Side-chain replacements in a minibinder against the delta subunit of 2-oxoglutarate ferredoxin oxidoreductase

Target, from Desulfurococcaceae: MAHALSLISKENKKYRVNVIIDRCKECGLCINICPVKVLSKSGILNKNGYRPPDPVNIEKCIGCRLCEYSCPDFAIFVEGVGK

Starting binder, 94 residues: HLMHKMKVMRIIARNVAHLVRSGELHGEMALLNLLKWRDFYNRMSDEEKNHVATQRFRTMLDRFEALLKDPDSPRLQREVLQAVREVIAAVAAQ

A model of the two together, with the target as the first chain:
Amino acid sequence: MAHALSLISKENKKYRVNVIIDRCKECGLCINICPVKVLSKSGILNKNGYRPPDPVNIEKCIGCRLCEYSCPDFAIFVEGVGK
Amino acid sequence: HLMHKMKVMRIIARNVAHLVRSGELHGEMALLNLLKWRDFYNRMSDEEKNHVATQRFRTMLDRFEALLKDPDSPRLQREVLQAVREVIAAVAAQ
């Protein structure tokens, strides 16, 4: 049956980084552009054989959204954590 | 920082070139990417928007939008690829 897209999702007090696992094609752009090195390759293989990014250093995230803007596949997006 | 934004502009320019060369111009994804890239531009300060690299970037987005309205036009495809080269050159000049 149909089901929701699987996410890797991590947050600090201000920001949440979400990775839509099966959209990622492992181009590495988000990892390389992050000015504070939040992201690294995960150990997960998605359905197409790619390793999506994991926000392993989420506490460093400053919410600049550069990872989101650089991704051609809409596989990563950043949102504010509610107040 | 504008330096990080210049790196993002270069990345986006390469993505635009890829979409043109692969012919991935007919789907909702191409339009959604354009809207995301315009959001990136629109959130820049007026000072950042006045930088020559940013001006080239805005021109590239305008030409890409025109191409999405007429994706099979070889002229518009060439114009977008030229705009891509101009963004990359402007970023590299920094």

The target site comprised helical residues Leu29, Asn32, Ile33, Leu66, Glu68 and Tyr69, and loop residues Pro35, Arg65, Ser70 to Asp73, and Phe74. The binder met it with helices 1 and 2. All structures and binding effects described here were computed, not measured. Each candidate was compared with the parent sequence, the best design at that point, and replacements always refer to the binder.

(1) The candidate combined p.Leu32Phe, p.Asp39Glu and p.Arg43Lys in helix 2. Leu32 had rested against target Phe74, Asp39 had paired with target Arg65 and hydrogen-bonded to target Tyr69, and Arg43 had lain near the like-charged Arg65. The change was predicted to hurt binding and was dropped. Phe32 made no stable contact, the longer Glu39 kept the salt bridge but lost the hydrogen bond, and Lys43 left the charge repulsion in place. Either lost contact may have contributed.

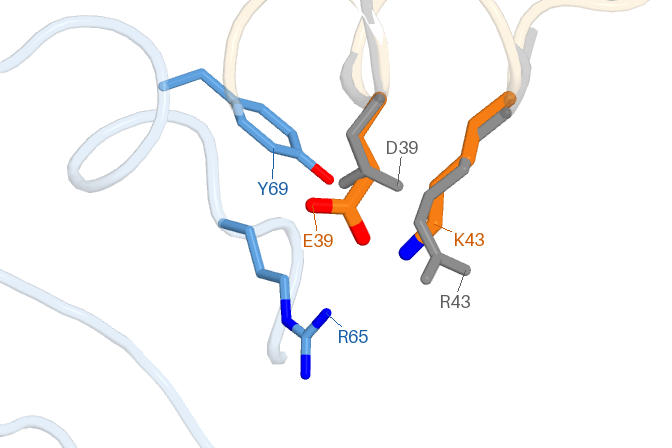
Replacements p.Asp39Glu and p.Arg43Lys beside target Arg65 and Tyr69, with old side chains gray, new ones orange and target residues blue. Dashes in these pictures mark polar contacts in a single prediction; the text follows the consensus of the predictions, so the two can differ.

(2) Replacements p.Arg14Asn and p.Val20Ile altered helix 1 residues that had no stable target contact. Put simply, the pair made the modelled binder stick more tightly, and this became the parent sequence. Neither new residue engaged the target, so the contacts did not explain the gain.

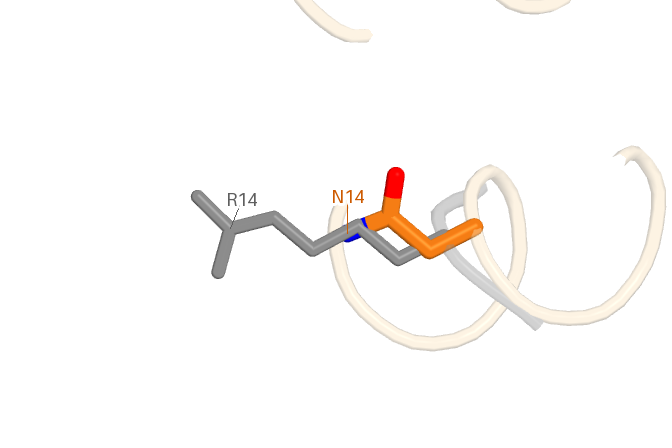
Replacement p.Arg14Asn, with no target residue close enough to draw.

(3) The candidate carried p.Ile11Val and p.Phe40Tyr. Ile11, in helix 1, had touched target Leu29 and Ser70, and Phe40, in helix 2, had lain against target Tyr69. Grafting both onto the parent sequence greatly loosened its predicted grip. No reliable binding arrangement emerged. Valine may have been too short to reach its partners, or the added hydroxyl may have suited a nonpolar contact poorly.

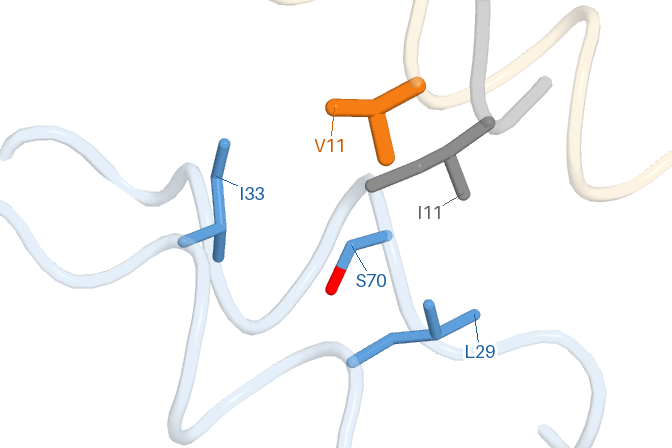
Replacement p.Ile11Val with target Leu29, Ile33 and Ser70.

(4) Replacements p.Val8Phe and p.Phe40Leu were made together. Val8, in helix 1, had sat against target Ile33 and Leu66, and Phe40 against target Tyr69. Predicted binding afterwards was much weaker, and the binder could not be placed with confidence. A rigid ring may have crowded position 8, while leucine removed the aromatic surface facing Tyr69.

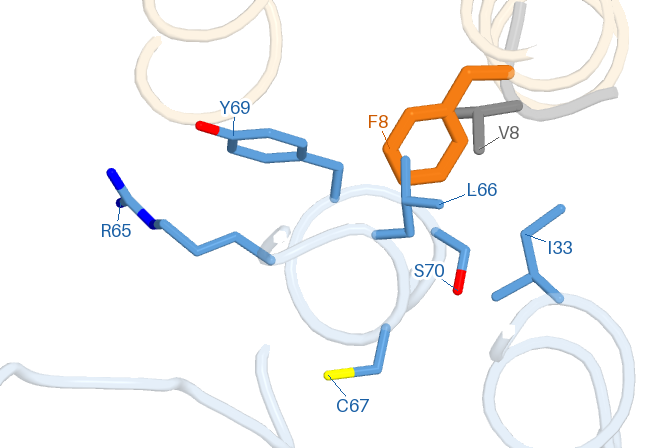
Replacement p.Val8Phe with target Ile33, Leu66, Tyr69 and Ser70.

(5) The candidate paired p.Val8Trp with p.Asn33Met. Val8 had contacted target Ile33 and Leu66, and Asn33, in helix 2, had contacted target Phe74. With these introduced, the computed affinity fell sharply, and the complex was poorly defined. Tryptophan was plausibly too bulky, although loss of the small polar side chain at position 33 could also have mattered.

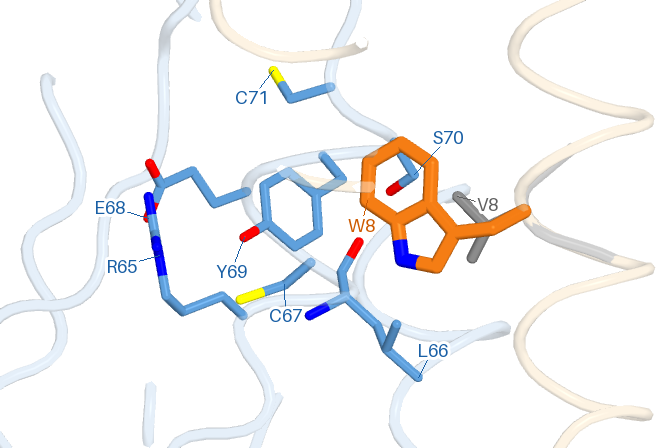
Replacement p.Val8Trp, superposed on the parent's pose, with target Arg65 to Cys71.

(6) Replacements p.Val8Leu and p.Asn15Gln both lay in helix 1. Val8 had touched target Ile33 and Leu66, while Asn15 now only grazed target Ser70 and Pro72. The change was predicted to help binding and was carried forward. Leu8 kept both partners and added target Tyr69 and Ser70. Gln15 hydrogen-bonded to the Ser70 backbone and rested on Pro72. Elsewhere, binder Lys7 gained hydrogen bonds to target Asn32, while binder Ile11 lost target Ser70 and binder Lys36 lost target Glu68. Each replacement added a carbon without changing chemical character, which probably improved reach, but their contributions could not be separated.

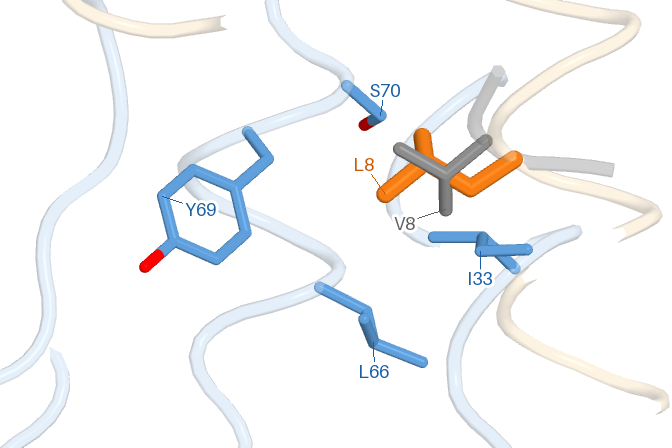
Replacement p.Val8Leu with target Ile33, Leu66, Tyr69 and Ser70.

(7) The candidate carried p.Leu8Ile and p.Lys36Gln. Leu8 had contacted target Ile33, Leu66, Tyr69 and Ser70. Lys36, in helix 2, had lain along target Tyr69 and Phe74 and hydrogen-bonded to the backbone of target Cys71. In short, the modelled binder stuck far less tightly, with no dependable placement. Isoleucine branches closer to the backbone than leucine and may have fitted differently, while glutamine lacks lysine's length and charge.

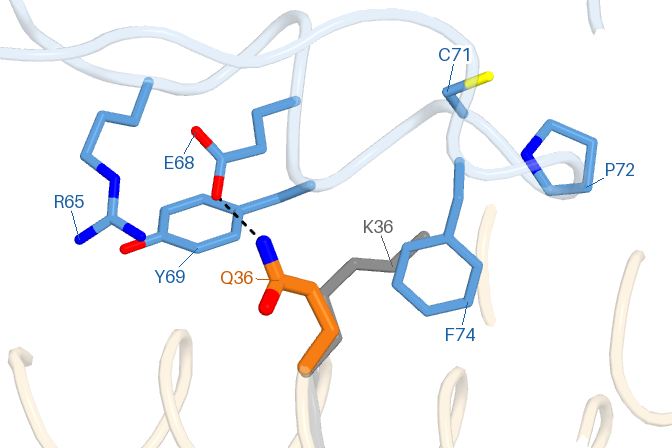
Replacement p.Lys36Gln with target Glu68, Tyr69, Cys71 and Phe74.

(8) Replacements p.Lys7Phe, p.Ile11Leu and p.Asn33Leu were combined. Lys7 had hydrogen-bonded to the side chain and backbone of target Asn32 and touched target Ile33. Ile11 had met target Leu29, and binder Asn33 had met target Phe74. Adding these to the parent sequence severely weakened its predicted hold, leaving no credible bound structure. Phenylalanine could not supply the hydrogen bonds of Lys7, one possible cause alongside the altered shapes at positions 11 and 33.

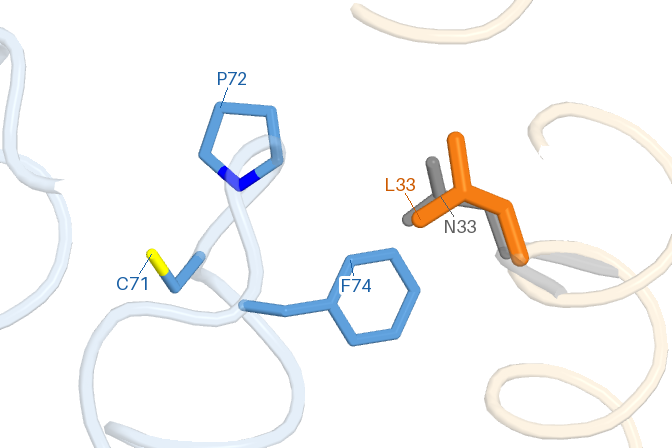
Replacement p.Asn33Leu, superposed on the parent's pose, with target Cys71, Pro72 and Phe74.

(9) The candidate combined p.Gln15Glu, p.Lys36Gly and p.Asp39Tyr. Gln15 and Lys36 had hydrogen-bonded to the target backbone at Ser70 and Cys71, respectively, and Asp39 had engaged target Arg65 and Tyr69. Binding was predicted to be far weaker, and the binder's position was uncertain. The likely cost was the removal of two hydrogen-bond donors and the salt-bridging acid, and glycine may also have destabilized helix 2.

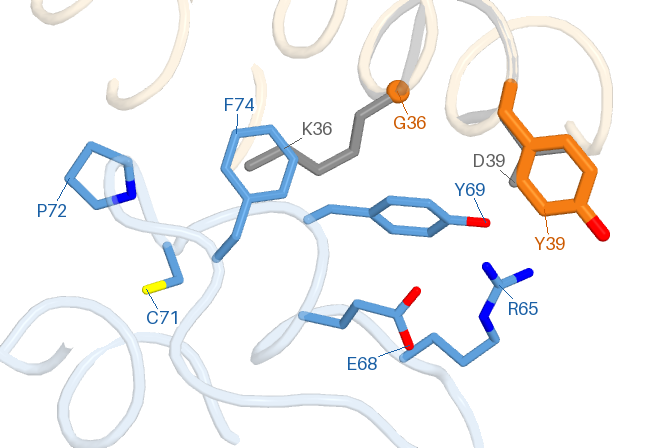
Replacements p.Lys36Gly and p.Asp39Tyr, superposed on the parent's pose, with target Arg65, Tyr69, Cys71 and Phe74.

(10) The replacements were p.His4Pro, p.Asn42Asp and p.Arg58His. His4, near the start of helix 1, had touched target Pro35, whereas Asn42 (helix 2) and Arg58 (helix 4) had no stable contact. With these introduced, the predicted affinity rose, and the candidate became the parent sequence. Pro4 still met Pro35, and the other two stayed out of contact. Proline is often tolerated near a helix's start, but the contacts gave no clear reason for the gain.

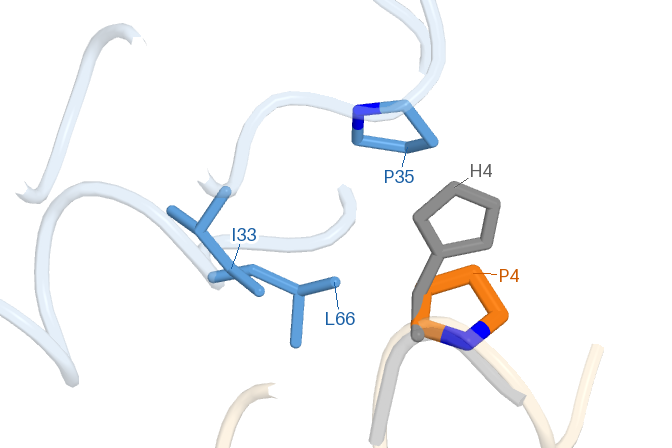
Replacement p.His4Pro with target Ile33, Pro35 and Leu66.

(11) Replacements p.Leu19Phe, p.Asp46Glu and p.Lys69Arg affected helices 1, 3 and 4, at positions without lasting target contact. The change was predicted to be roughly neutral for binding and was not retained. The new residues also stayed off the interface.

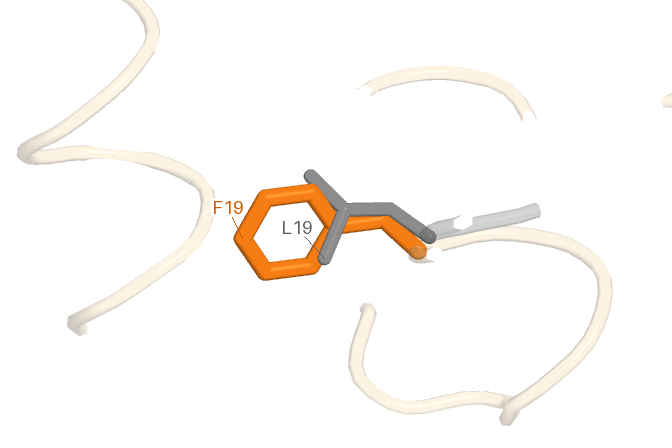
Replacement p.Leu19Phe, with no target residue within drawing range.

(12) The candidate carried p.Leu31His in helix 2 and p.Arg63Lys in helix 4, where neither residue had steadily touched the target. Put simply, the modelled binder stuck about as before, and the parent sequence stood. Neither new side chain engaged the target, which probably explained the tolerance.

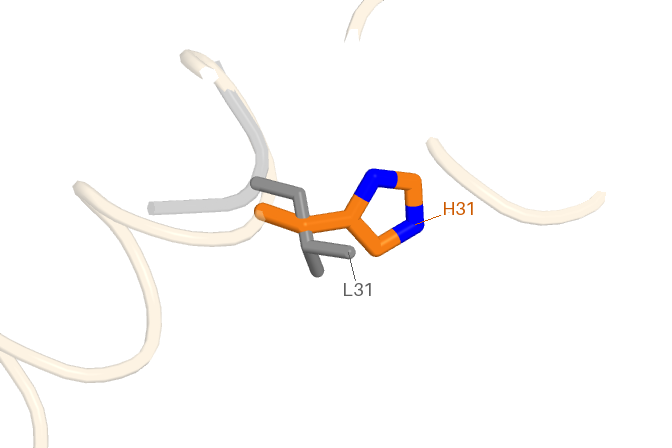
Replacement p.Leu31His, with no target residue near enough to show.

(13) Replacements p.Met6Leu in helix 1 and p.Leu67Ala in helix 4 involved residues with no persistent target contact. Grafting them onto the parent sequence left its predicted grip essentially unchanged, and they were set aside. Neither formed a contact, although position 6 directly preceded the interface residues Lys7 and Leu8.

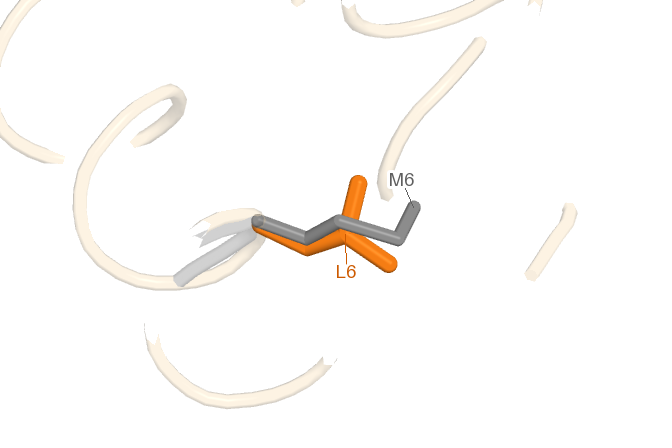
Replacement p.Met6Leu, with no target residue close enough to draw.

(14) The candidate paired p.Leu8Ile with p.Ile11Lys. Leu8 had contacted target Ile33, Leu66, Tyr69 and Ser70, and Ile11 had lain against target Leu29 and Ile33. Computed binding afterwards was much weaker, with no trustworthy arrangement of the complex. Lysine probably brought an unfavorable charge to a hydrophobic patch. Ile8 had also appeared in candidate 7, which cast suspicion on it without isolating its effect.

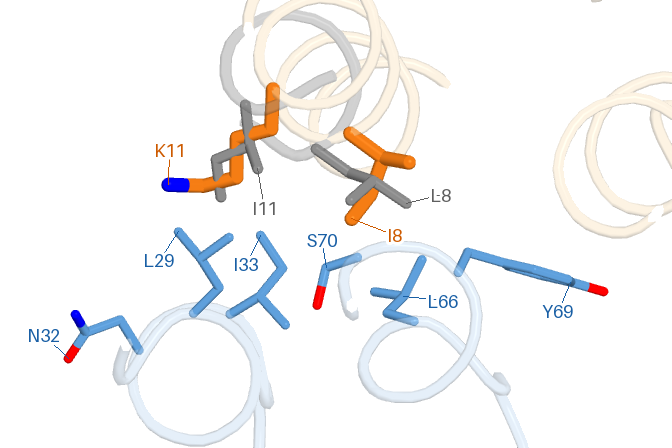
Replacements p.Leu8Ile and p.Ile11Lys with target Leu29, Ile33, Leu66 and Tyr69.

(15) Replacements p.Ser22Ala in helix 1 and p.Ala66Val in helix 4 changed small residues lacking stable target contacts. With these introduced, the predicted affinity held about steady, and the parent sequence was kept. The added hydrophobicity found no partner on the target.

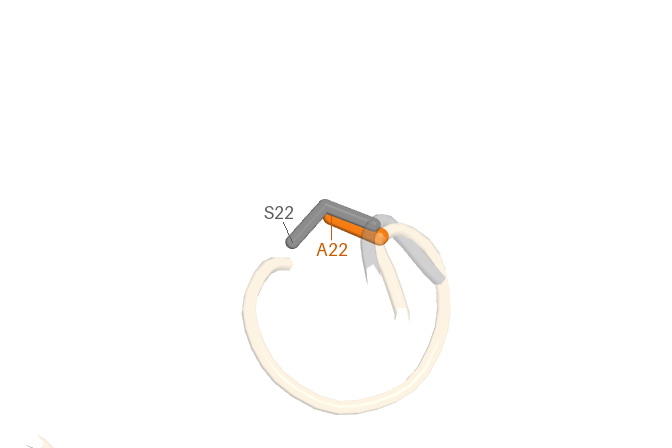
Replacement p.Ser22Ala, with no target residue within drawing range.

(16) The candidate brought together p.Arg63Lys and p.Ala66Val, both at helix 4 positions outside the interface. The change was computed to be about neutral for binding and was not adopted. Neither made a stable contact, as in candidates 12 and 15.

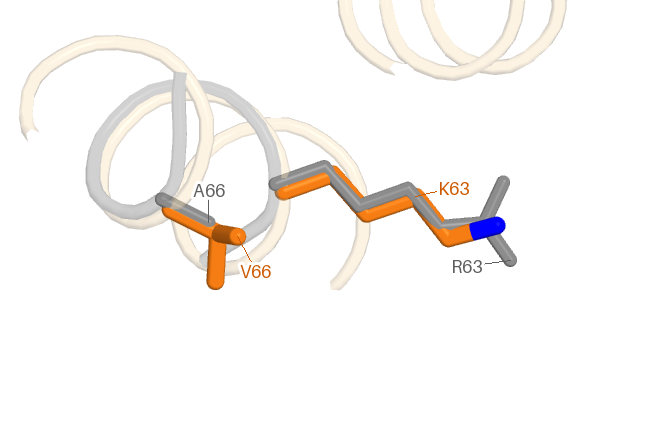
Replacements p.Arg63Lys and p.Ala66Val, with no target residue near enough to show.

(17) The replacements were p.Lys7Gln and p.Leu8Ala. Lys7 had hydrogen-bonded to target Asn32 and lain against it and target Ile33, while Leu8 had reached target Ile33, Leu66, Tyr69 and Ser70. In short, the modelled binder stuck far less tightly. Gln7 and Ala8 touched only Ile33. Binder Trp37 gained a hydrogen bond to the target Tyr69 backbone, and binder Phe40 met target Leu66, but these apparently did not offset the lost Asn32 bonds and leucine packing.

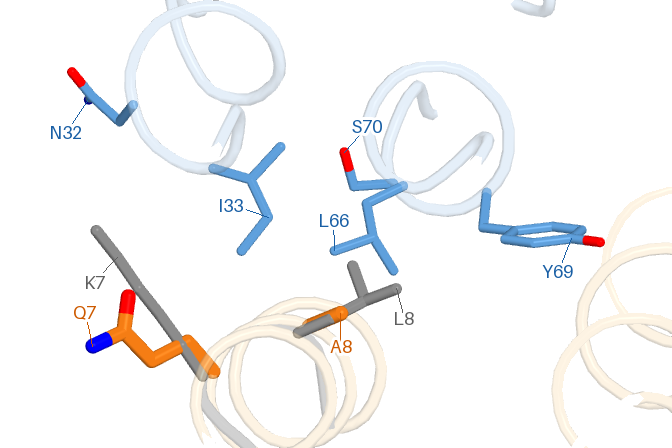
Replacements p.Leu8Ala and p.Lys7Gln with target Asn32, Ile33, Leu66, Tyr69 and Ser70.

(18) The candidate combined p.Leu8Val, p.Ile11Tyr and p.Phe40Val. Leu8 had contacted target Ile33, Leu66, Tyr69 and Ser70, Ile11 had met target Leu29 and Ile33, and Phe40 had met target Tyr69. Grafting these onto the parent sequence greatly loosened its predicted grip, and no reliable complex was obtained. Valine at position 8 had been workable in the starting binder, so the bulky Tyr11 or shortened Val40 probably accounted for much of the loss.

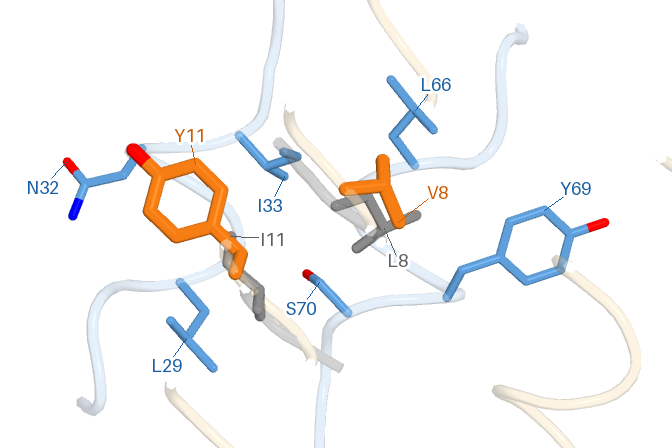
Replacements p.Leu8Val and p.Ile11Tyr with target Leu29, Ile33, Leu66 and Tyr69.

Candidate 10 was the best overall, with a confidently modelled interface and far better predicted binding than the starting binder. It carried p.His4Pro, p.Val8Leu, p.Arg14Asn, p.Asn15Gln, p.Val20Ile, p.Asn42Asp and p.Arg58His.

Final binder: HLMPKMKLMRIIANQVAHLIRSGELHGEMALLNLLKWRDFYDRMSDEEKNHVATQRFHTMLDRFEALLKDPDSPRLQREVLQAVREVIAAVAAQ

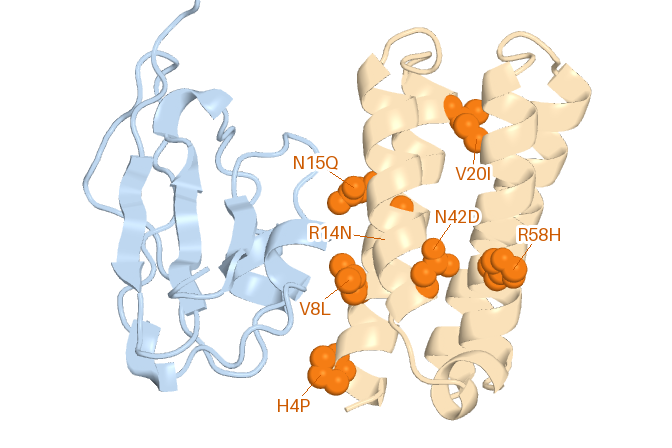
The final complex, with the target pale blue, the binder pale orange and side chains differing from the start as orange spheres.

In binder helix 1, the predictions favored medium-sized aliphatic residues on the target's hydrophobic patch: Leu8 against Ile33, Leu66 and Tyr69, and Ile11 against Leu29 and Ile33. Hydrogen-bond donors flanked them, with Lys7 reaching target Asn32 and Gln15 the target Ser70 backbone, while Pro4 met target Pro35.

In helix 2, they favored keeping Met29, Leu32, Asn33 and Lys36 around target Phe74, with Asn33 and Lys36 also bonding to the target backbone at Pro72 and Cys71. The short acid Asp39 served both target Arg65 and Tyr69, and the aromatic Phe40 lay against Tyr69. Binder Arg43 remained near the like-charged Arg65, and removing that charge was never tested.

The predictions disfavored candidates with aromatic residues, isoleucine or alanine at position 8, any tested replacement of Ile11 or Phe40, or loss of Lys7, Asn33, Lys36 or Asp39. Because replacements always came in groups, these cautions applied most firmly to the combinations tested.